Substitutions in a minibinder against an Agathobacter arabinose repressor

The target was the arabinose metabolism transcriptional repressor from Agathobacter, or possibly one domain of it. The site combined a hydrophobic patch, bordered by charged residues, with neighbouring loops and strands.

Target sequence: MNEILNQEKSIYIQISEMIENDILRDVLLEDERVPSTNELAKLYAINPSTAAKGINILVDAGILYKKRGIGMFVSDGAKEVIRTKRKARFC

Starting minibinder, 94 residues: SPEDERVLRETMRRQAERAMEEVEEMFARGRITERERRVARELVRLILAGRLGPRRSQLAIQLLKRALVAGDLAALEATYESFKEAVREEARRQ

Modelled complex:
């Protein structure tokens, strides 16, 4: 379950964390397509630029990769990248 | 482009076929009940029938898998009924 639990976090951070949780929970498997920025914006009733910012965090981290014209997909090894990133945040 | 649209439709078809395999694997490992398996299979069949389009198919697959992972039969049934109604609405427009 995605947990946008408070308004103190930036919405784009909350979007990136929701996608990470889907990956960690095996809702989104390696090489599976992730909803586009426009699809996410409609789904969560947010500004498309906010959705894009949240997704770009994941692309920059190597958690997602882009196929031109098709969409974004979960990278190989994405779970390990997420776990390492979250561990480093608390150090 | 027409080629990009074709690839997207095939991508979502393959993800739906994989989702069916995942449902059977989850059932075989005792992770979901027979009732959950039955409803999930009906939803995947609805997706594979091709009446939702790739965007709704992506959403349906994601919501299906969230419900199965959570063990939430009510969410699974609500998801199935919602997308079944979406197909009926589309049919009425044609």
């Amino acid at each position: 379950m995605n947990e946008i639990l408070n308004q103190e976090k930036s919405i784009y951070i909350q979007i990136s964390e929701m996608i990470e949780n889907d990956i960690l929970r095996d809702v989104l498997l390696e090489d599976e397509r992730v909803p586009s920025t426009n699809e996410l914006a409609k789904l969560y009733a947010i500004n498309p630029s906010t959705a894009a910012k949240g997704i770009n965090i994941l692309v920059d981290a190597g958690i997602l990769y882009k196929k031109r014209g098709i969409g974004m997909f979960v990278s190989d090894g994405a779970k390990e990248v997420i776990r390492t990133k979250r561990k480093a945040r608390f150090c | 482009s027409p080629e990009d649209e074709r690839v997207l439709r095939e991508t979502m078809r393959r993800q739906a076929e994989r989702a069916m395999e995942e449902v059977e694997e989850m059932f075989a490992r005792g992770r979901i009940t027979e009732r959950e398996r039955r409803v999930a299979r009906e939803l995947v069949r609805l997706i594979l029938a091709g009446r939702l389009g790739p965007r709704r198919s992506q959403l349906a697959i994601q919501l299906l898998k969230r419900a199965l992972v959570a063990g939430d039969l009510a969410a699974l049934e609500a998801t199935y009924e919602s997308f079944k109604e979406a197909v009926r609405e589309e049919a009425r427009r044609q």

Binder helix 1 ran across target Glu32, Arg33, Ile70 and Phe73, while helix 3 covered target Asp22, Val27, Pro35 and Leu43. All structures and binding outcomes here were computed predictions rather than measurements. Each step was built on, and compared with, the best design so far, called the template.

1. Predicted binding after R66E was sharply reduced. Binder Arg66, on helix 3, had formed a salt bridge with target Asp22, hydrogen-bonded to Tyr44 and leaned against Val27. The variant could not be placed reliably, plausibly because glutamate put a negative charge beside that of Asp22.

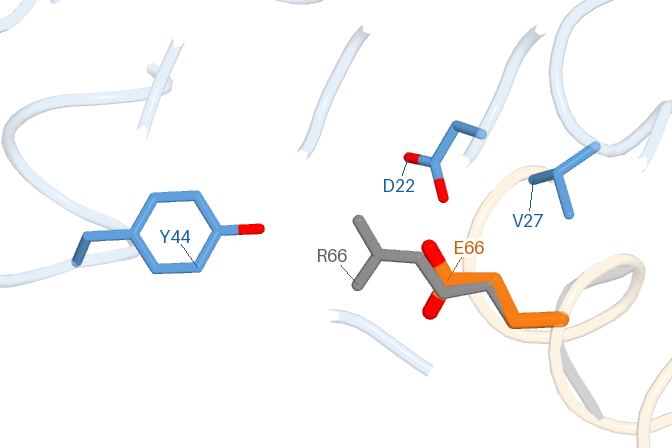
R66E overlaid on the earlier pose, with the old side chain gray, the new one orange, and target Asp22, Val27 and Tyr44 blue. Throughout, dashed lines are the polar contacts of just the one model drawn; the text follows the consensus of the predictions, so the two can differ.

2. Q62F brought a large gain in predicted complex formation. Binder Gln62 had hydrogen-bonded to target Asp22 and touched Pro35, whereas the phenyl ring nestled among Asp22, Val27, Leu28, Pro35 and Leu43. Covering this mostly hydrophobic patch apparently outweighed losing both the hydrogen bond and binder Leu59's contact with target Leu43. This variant became the template.

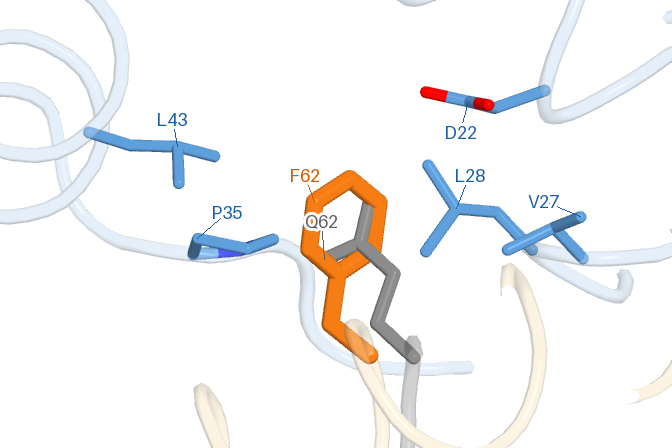
Q62F with target Asp22, Val27, Leu28, Pro35 and Leu43.

3. When introduced into this binder, R56K had essentially no effect on modelled binding. Neither side chain at this helix 3 position engaged the target consistently, and the positive charge was conserved. Arg66's helix therefore kept its arginine at position 56.

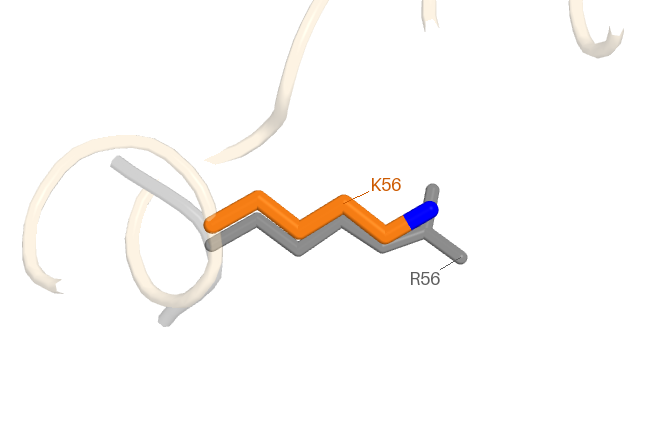
R56K, with no target residue near enough to draw.

4. E22Q was a predicted improvement. Binder Glu22, on helix 1, had sat close to the similarly charged target Glu32. Glutamine removed that charge and hydrogen-bonded to the backbone of target Asp26, as an amide donor can. Either effect could have helped, and the substitution was carried forward.

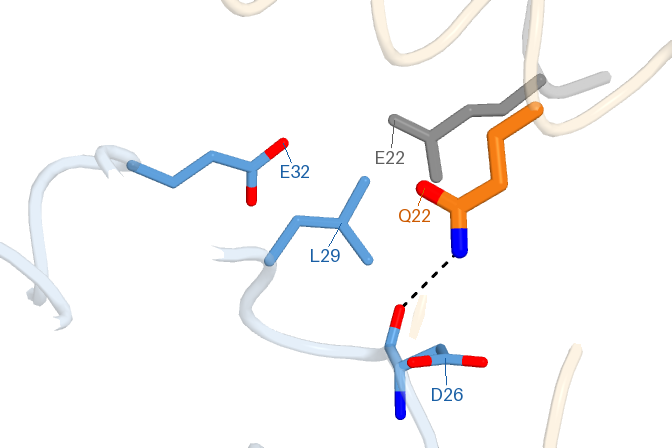
E22Q with target Asp26, Leu29 and Glu32.

5. Versus the template, the E10A variant was predicted to bind about equally well. Binder position 10 lay on helix 1 but had no persistent target partner as either glutamate or alanine, so there was presumably little to lose. The template stood.

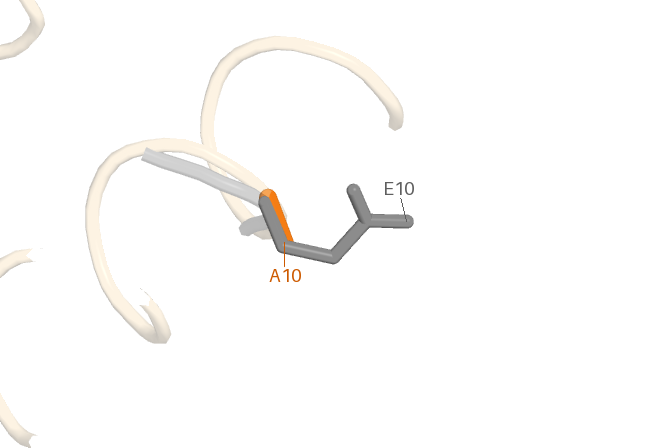
E10A, with no target residue within drawing distance.

6. The K65F+R66G variant was expected to associate far less readily than the template. Binder Lys65 had paired with target Glu32, rested on Val27 and hydrogen-bonded to its backbone, while binder Arg66 had engaged target Asp22, Val27 and Tyr44. With both cations removed, no dependable binding arrangement emerged. Glycine may also have loosened the helix, but the two substitutions' effects could not be separated. Neither was kept.

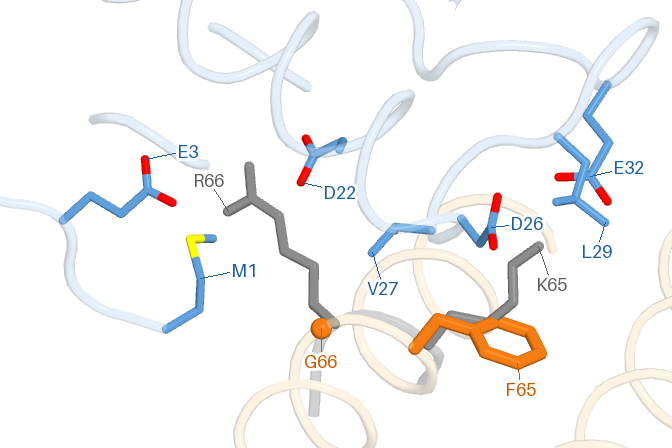
K65F+R66G overlaid on the earlier pose, with target Asp22, Val27 and Glu32.

7. Computed binding after R66W was reduced. Tryptophan preserved the contact with target Val27 but lost the salt bridge to Asp22 and the hydrogen bond to Tyr44. Binder Leu59 regained target Leu43, which apparently did not compensate, and Arg66 stayed in the template.

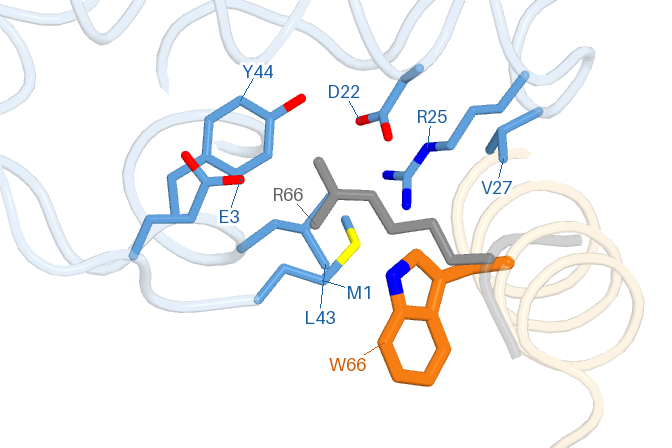
R66W with target Asp22, Val27, Leu43 and Tyr44.

8. R66F brought a large loss in predicted complex formation and was dropped. The ring only grazed target Asp22 and Val27 and had no polar group to replace arginine's bonds. New contacts elsewhere, binder Thr11 with target Arg33 and binder Gln22 with target Leu29, seemingly counted for little against this.

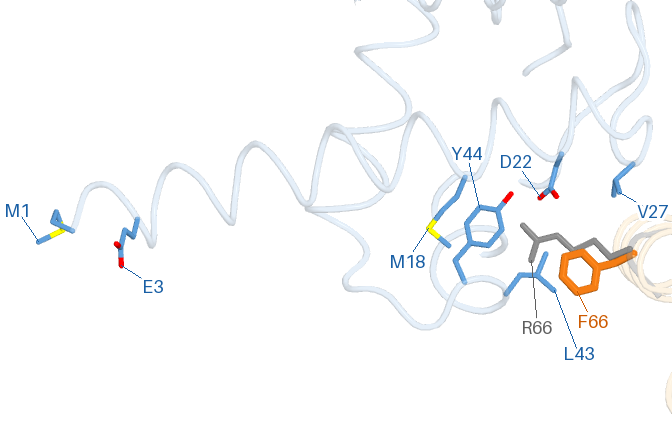
R66F with target Met18, Asp22, Val27 and Tyr44.

9. When introduced together, Q58L+L64M improved modelled binding. Binder Gln58 had hydrogen-bonded to the backbone and side chain of target Arg33 and lain against Arg33, Val34 and Pro35, yet leucine merely brushed Arg33. Binder position 64 had no lasting contact before or after. Elsewhere, binder Arg14 gained a hydrogen bond to the target Asp31 backbone and binder Gln22 met target Leu29, while target Arg33 lost binder Met12 and acquired a like-charged neighbour in binder Arg55. These mixed changes did not clearly explain the gain, and neither substitution could be credited alone. Both entered the template.

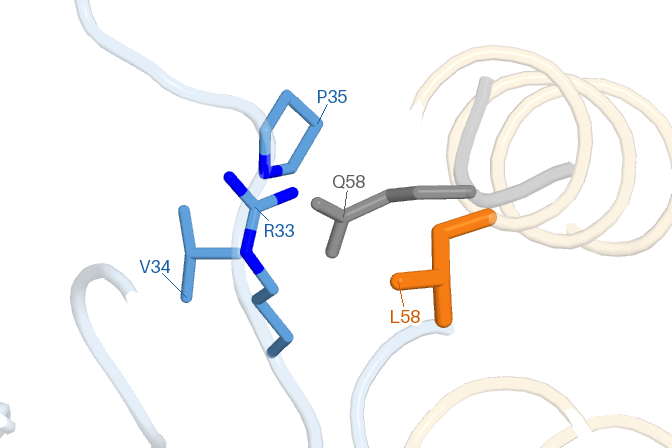
Q58L with target Arg33, Val34 and Pro35.

10. D4M was predicted to be a wash. Near the start of helix 1, methionine lay against target Gly69 and Ile70 just as aspartate had. Binder Arg18 picked up a salt bridge to target Glu32 and a hydrogen bond to the Glu30 backbone, without evident benefit. The template kept Asp4.

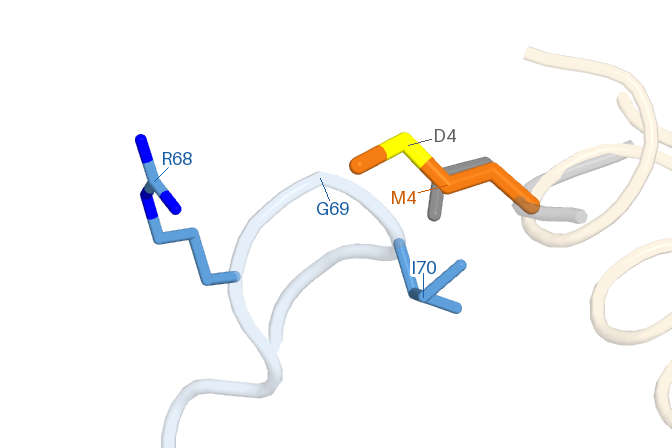
D4M with target Arg68, Gly69 and Ile70.

11. Versus the template, R66Y+V69K was predicted to be the weaker binder. Tyrosine touched target Asp22 but reproduced none of arginine's polar bonds. Binder Val69 had rested on target Arg25 and Val27, while lysine hydrogen-bonded to the Arg25 backbone and lay along Asp26 and Val27. Binder Arg18 again reached target Glu30 and Glu32. Earlier steps made tyrosine the likelier cause, although lysine was never tested alone. The pair was discarded.

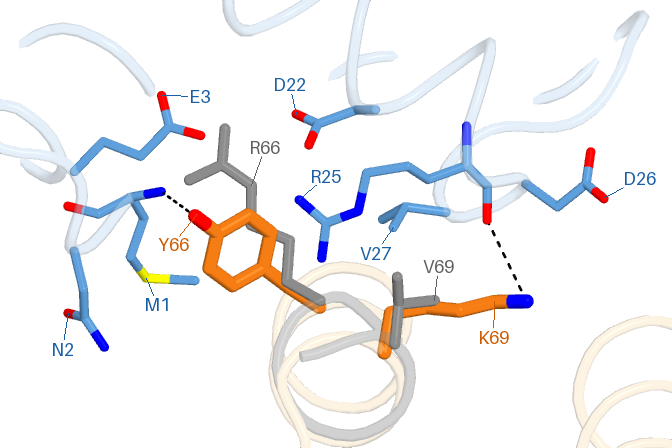
R66Y+V69K with target Asp22, Arg25, Asp26 and Val27.

12. The F62W variant was expected to associate about as readily as the template. Binder Phe62 had contacted target Asp22, Val27, Leu28 and Pro35. The larger indole kept Leu28 and Pro35, reached Met18, Leu40 and Leu43, and hydrogen-bonded to Asp22, but left Val27. Meanwhile, binder Leu63 lost target Leu43, and binder Arg66 gained target Met18 but lost its bond to Tyr44. Gains and losses may have cancelled, and Phe62 remained.

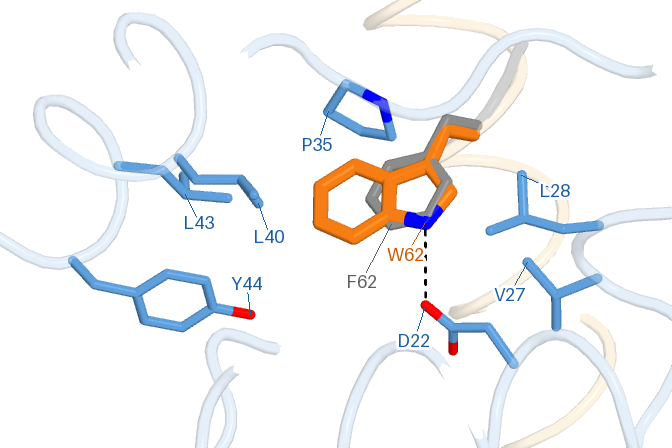
F62W with target Asp22, Leu28, Pro35, Leu40 and Leu43.

13. Predicted binding after R18F was essentially unchanged. Both side chains lay against target Leu29, suggesting that arginine's aliphatic stem served as well as a ring at this helix 1 position. Binder Gln15 lost its packing against target Arg33. The substitution was not retained.

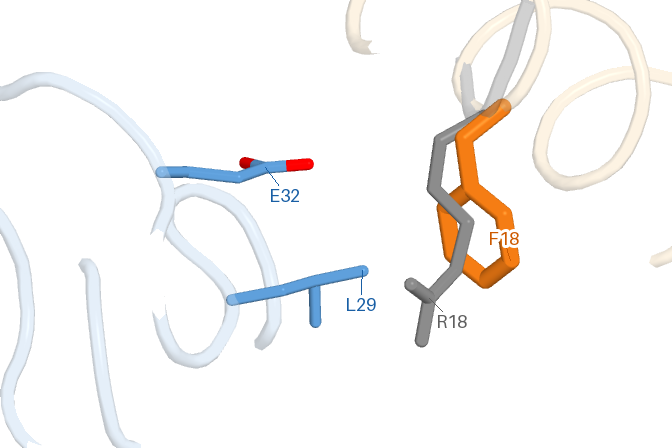
R18F with target Leu29 and Glu32.

14. E25A+F62W made no appreciable difference to computed complex formation. Binder position 25 had no regular target partner in either form. Tryptophan repeated its contacts from step 12, and binder Leu63 again lost target Leu43. This time binder Arg66 kept its bond to target Tyr44, so that loss alone was unlikely to explain the earlier tie. The template was unchanged.

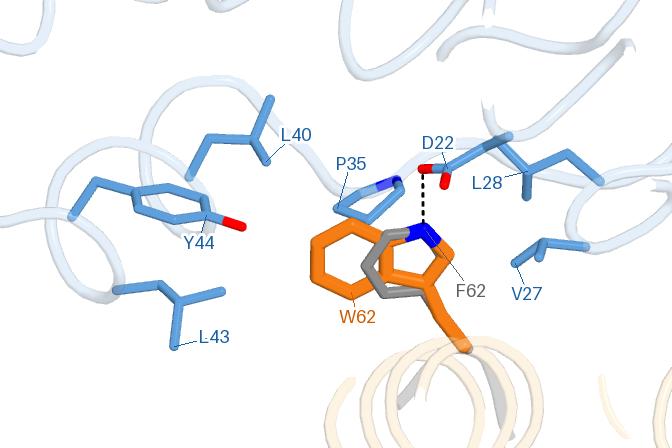
F62W with target Asp22, Val27, Leu43 and Tyr44.

15. When introduced into helix 1, T11I had little effect on predicted binding. Isoleucine sat against target Phe73, as threonine had. Binder Arg18 gained a salt bridge to target Glu32, while binder Arg14 lost its bond to target Asp31 and binder Gln15 its packing against target Arg33. Extra hydrophobicity here seemed to buy nothing, and Thr11 stayed.

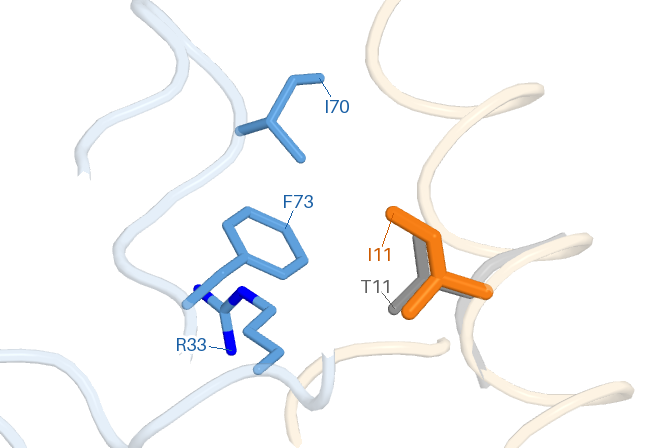
T11I with target Arg33, Ile70 and Phe73.

16. Q15M+R55F came out as a computed tie. Methionine kept binder Gln15's packing against target Glu32 and Arg33 but lost the hydrogen bond to the Arg33 backbone. Phenylalanine replaced a positive charge near Arg33 with a ring resting against it, while binder Leu8 lost touch with that same target residue. Relief of repulsion may have offset the losses. Neither substitution was adopted.

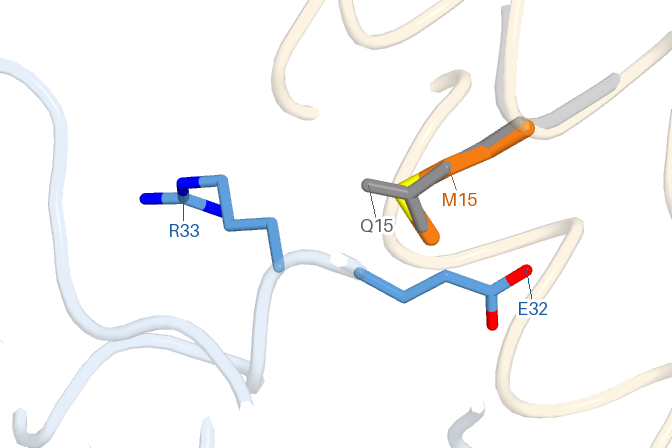
Q15M with target Glu32 and Arg33.

17. Versus the template, R66Q+A70V was predicted to be about as good a binder. Glutamine gave up the salt bridge and the bond to target Tyr44, but hydrogen-bonded to Asp22 and still touched Val27. Binder position 70 made no sustained contact either way. A neutral donor to Asp22 therefore seemed sufficient, although an indirect contribution from valine could not be excluded. The template stood.

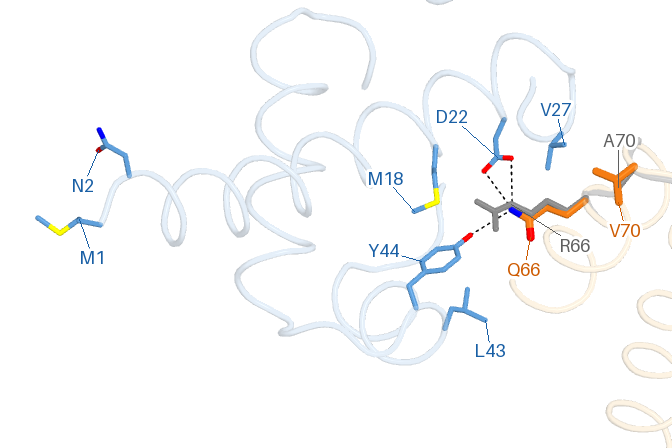
R66Q+A70V with target Asp22, Val27 and Tyr44.

18. The E21A+F62W variant was expected to associate about as readily as the template. Binder position 21 had no stable contact before or after. Tryptophan again hydrogen-bonded to target Asp22 and lay among Leu28, Pro35, Leu40 and Leu43, while binder Leu63 lost Leu43, suggesting the same trade as before. Binder Arg18 also engaged target Glu30 and Glu32. The pair was not kept.

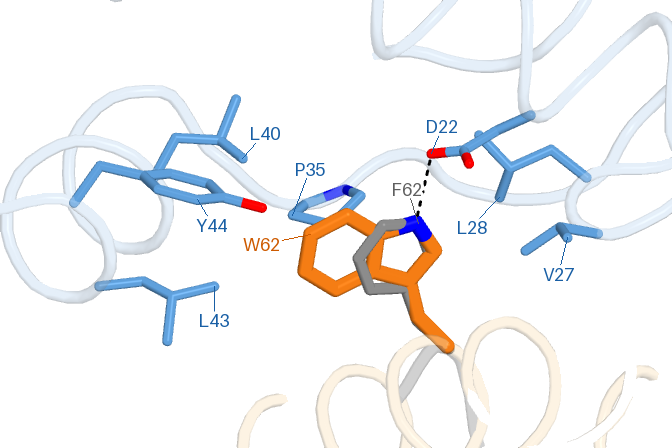
F62W with target Asp22, Leu28, Pro35, Leu40 and Leu43.

The best design overall was the template from step 9, carrying E22Q+Q58L+Q62F+L64M. It was predicted to bind far better than the starting design, and its interface was modelled with confidence.

Final sequence: SPEDERVLRETMRRQAERAMEQVEEMFARGRITERERRVARELVRLILAGRLGPRRSLLAIFLMKRALVAGDLAALEATYESFKEAVREEARRQ

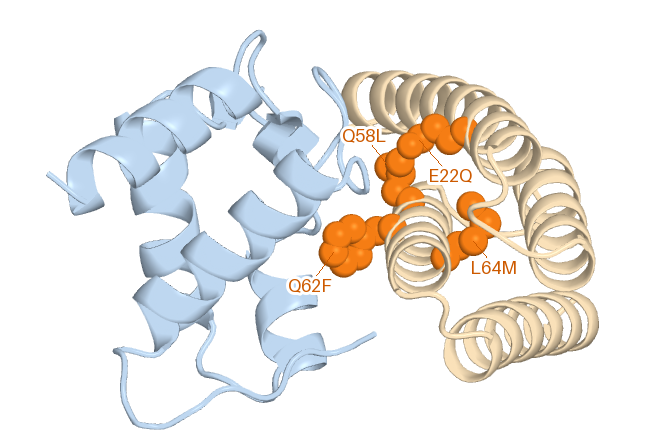
The final complex, with the target pale blue, the binder pale orange, and side chains differing from the start as orange spheres.

The predictions favored an interface carried by binder positions 62 and 66 on helix 3. Position 62 called for an aromatic ring over the patch around target Leu28 and Pro35, with tryptophan no better than phenylalanine. Position 66 appeared to need a hydrogen-bond donor for target Asp22: arginine served, as did glutamine alongside A70V. Variants with glutamate, glycine or an aromatic there all fared worse, making these the residues to avoid. Binder Lys65 linked target Val27 and Glu32, although its contribution was never isolated.

On helix 1, the predictions favored a neutral amide over an acid at binder position 22, near target Asp26 and Glu32, and gave no reward for more hydrophobic side chains at positions 4, 11 or 18. Binder Leu58 and Met64 were supported only as a pair. Additional contacts did not by themselves mean stronger predicted binding, and the clearest preference was for a ring on the hydrophobic patch with a polar partner for the aspartate beside it.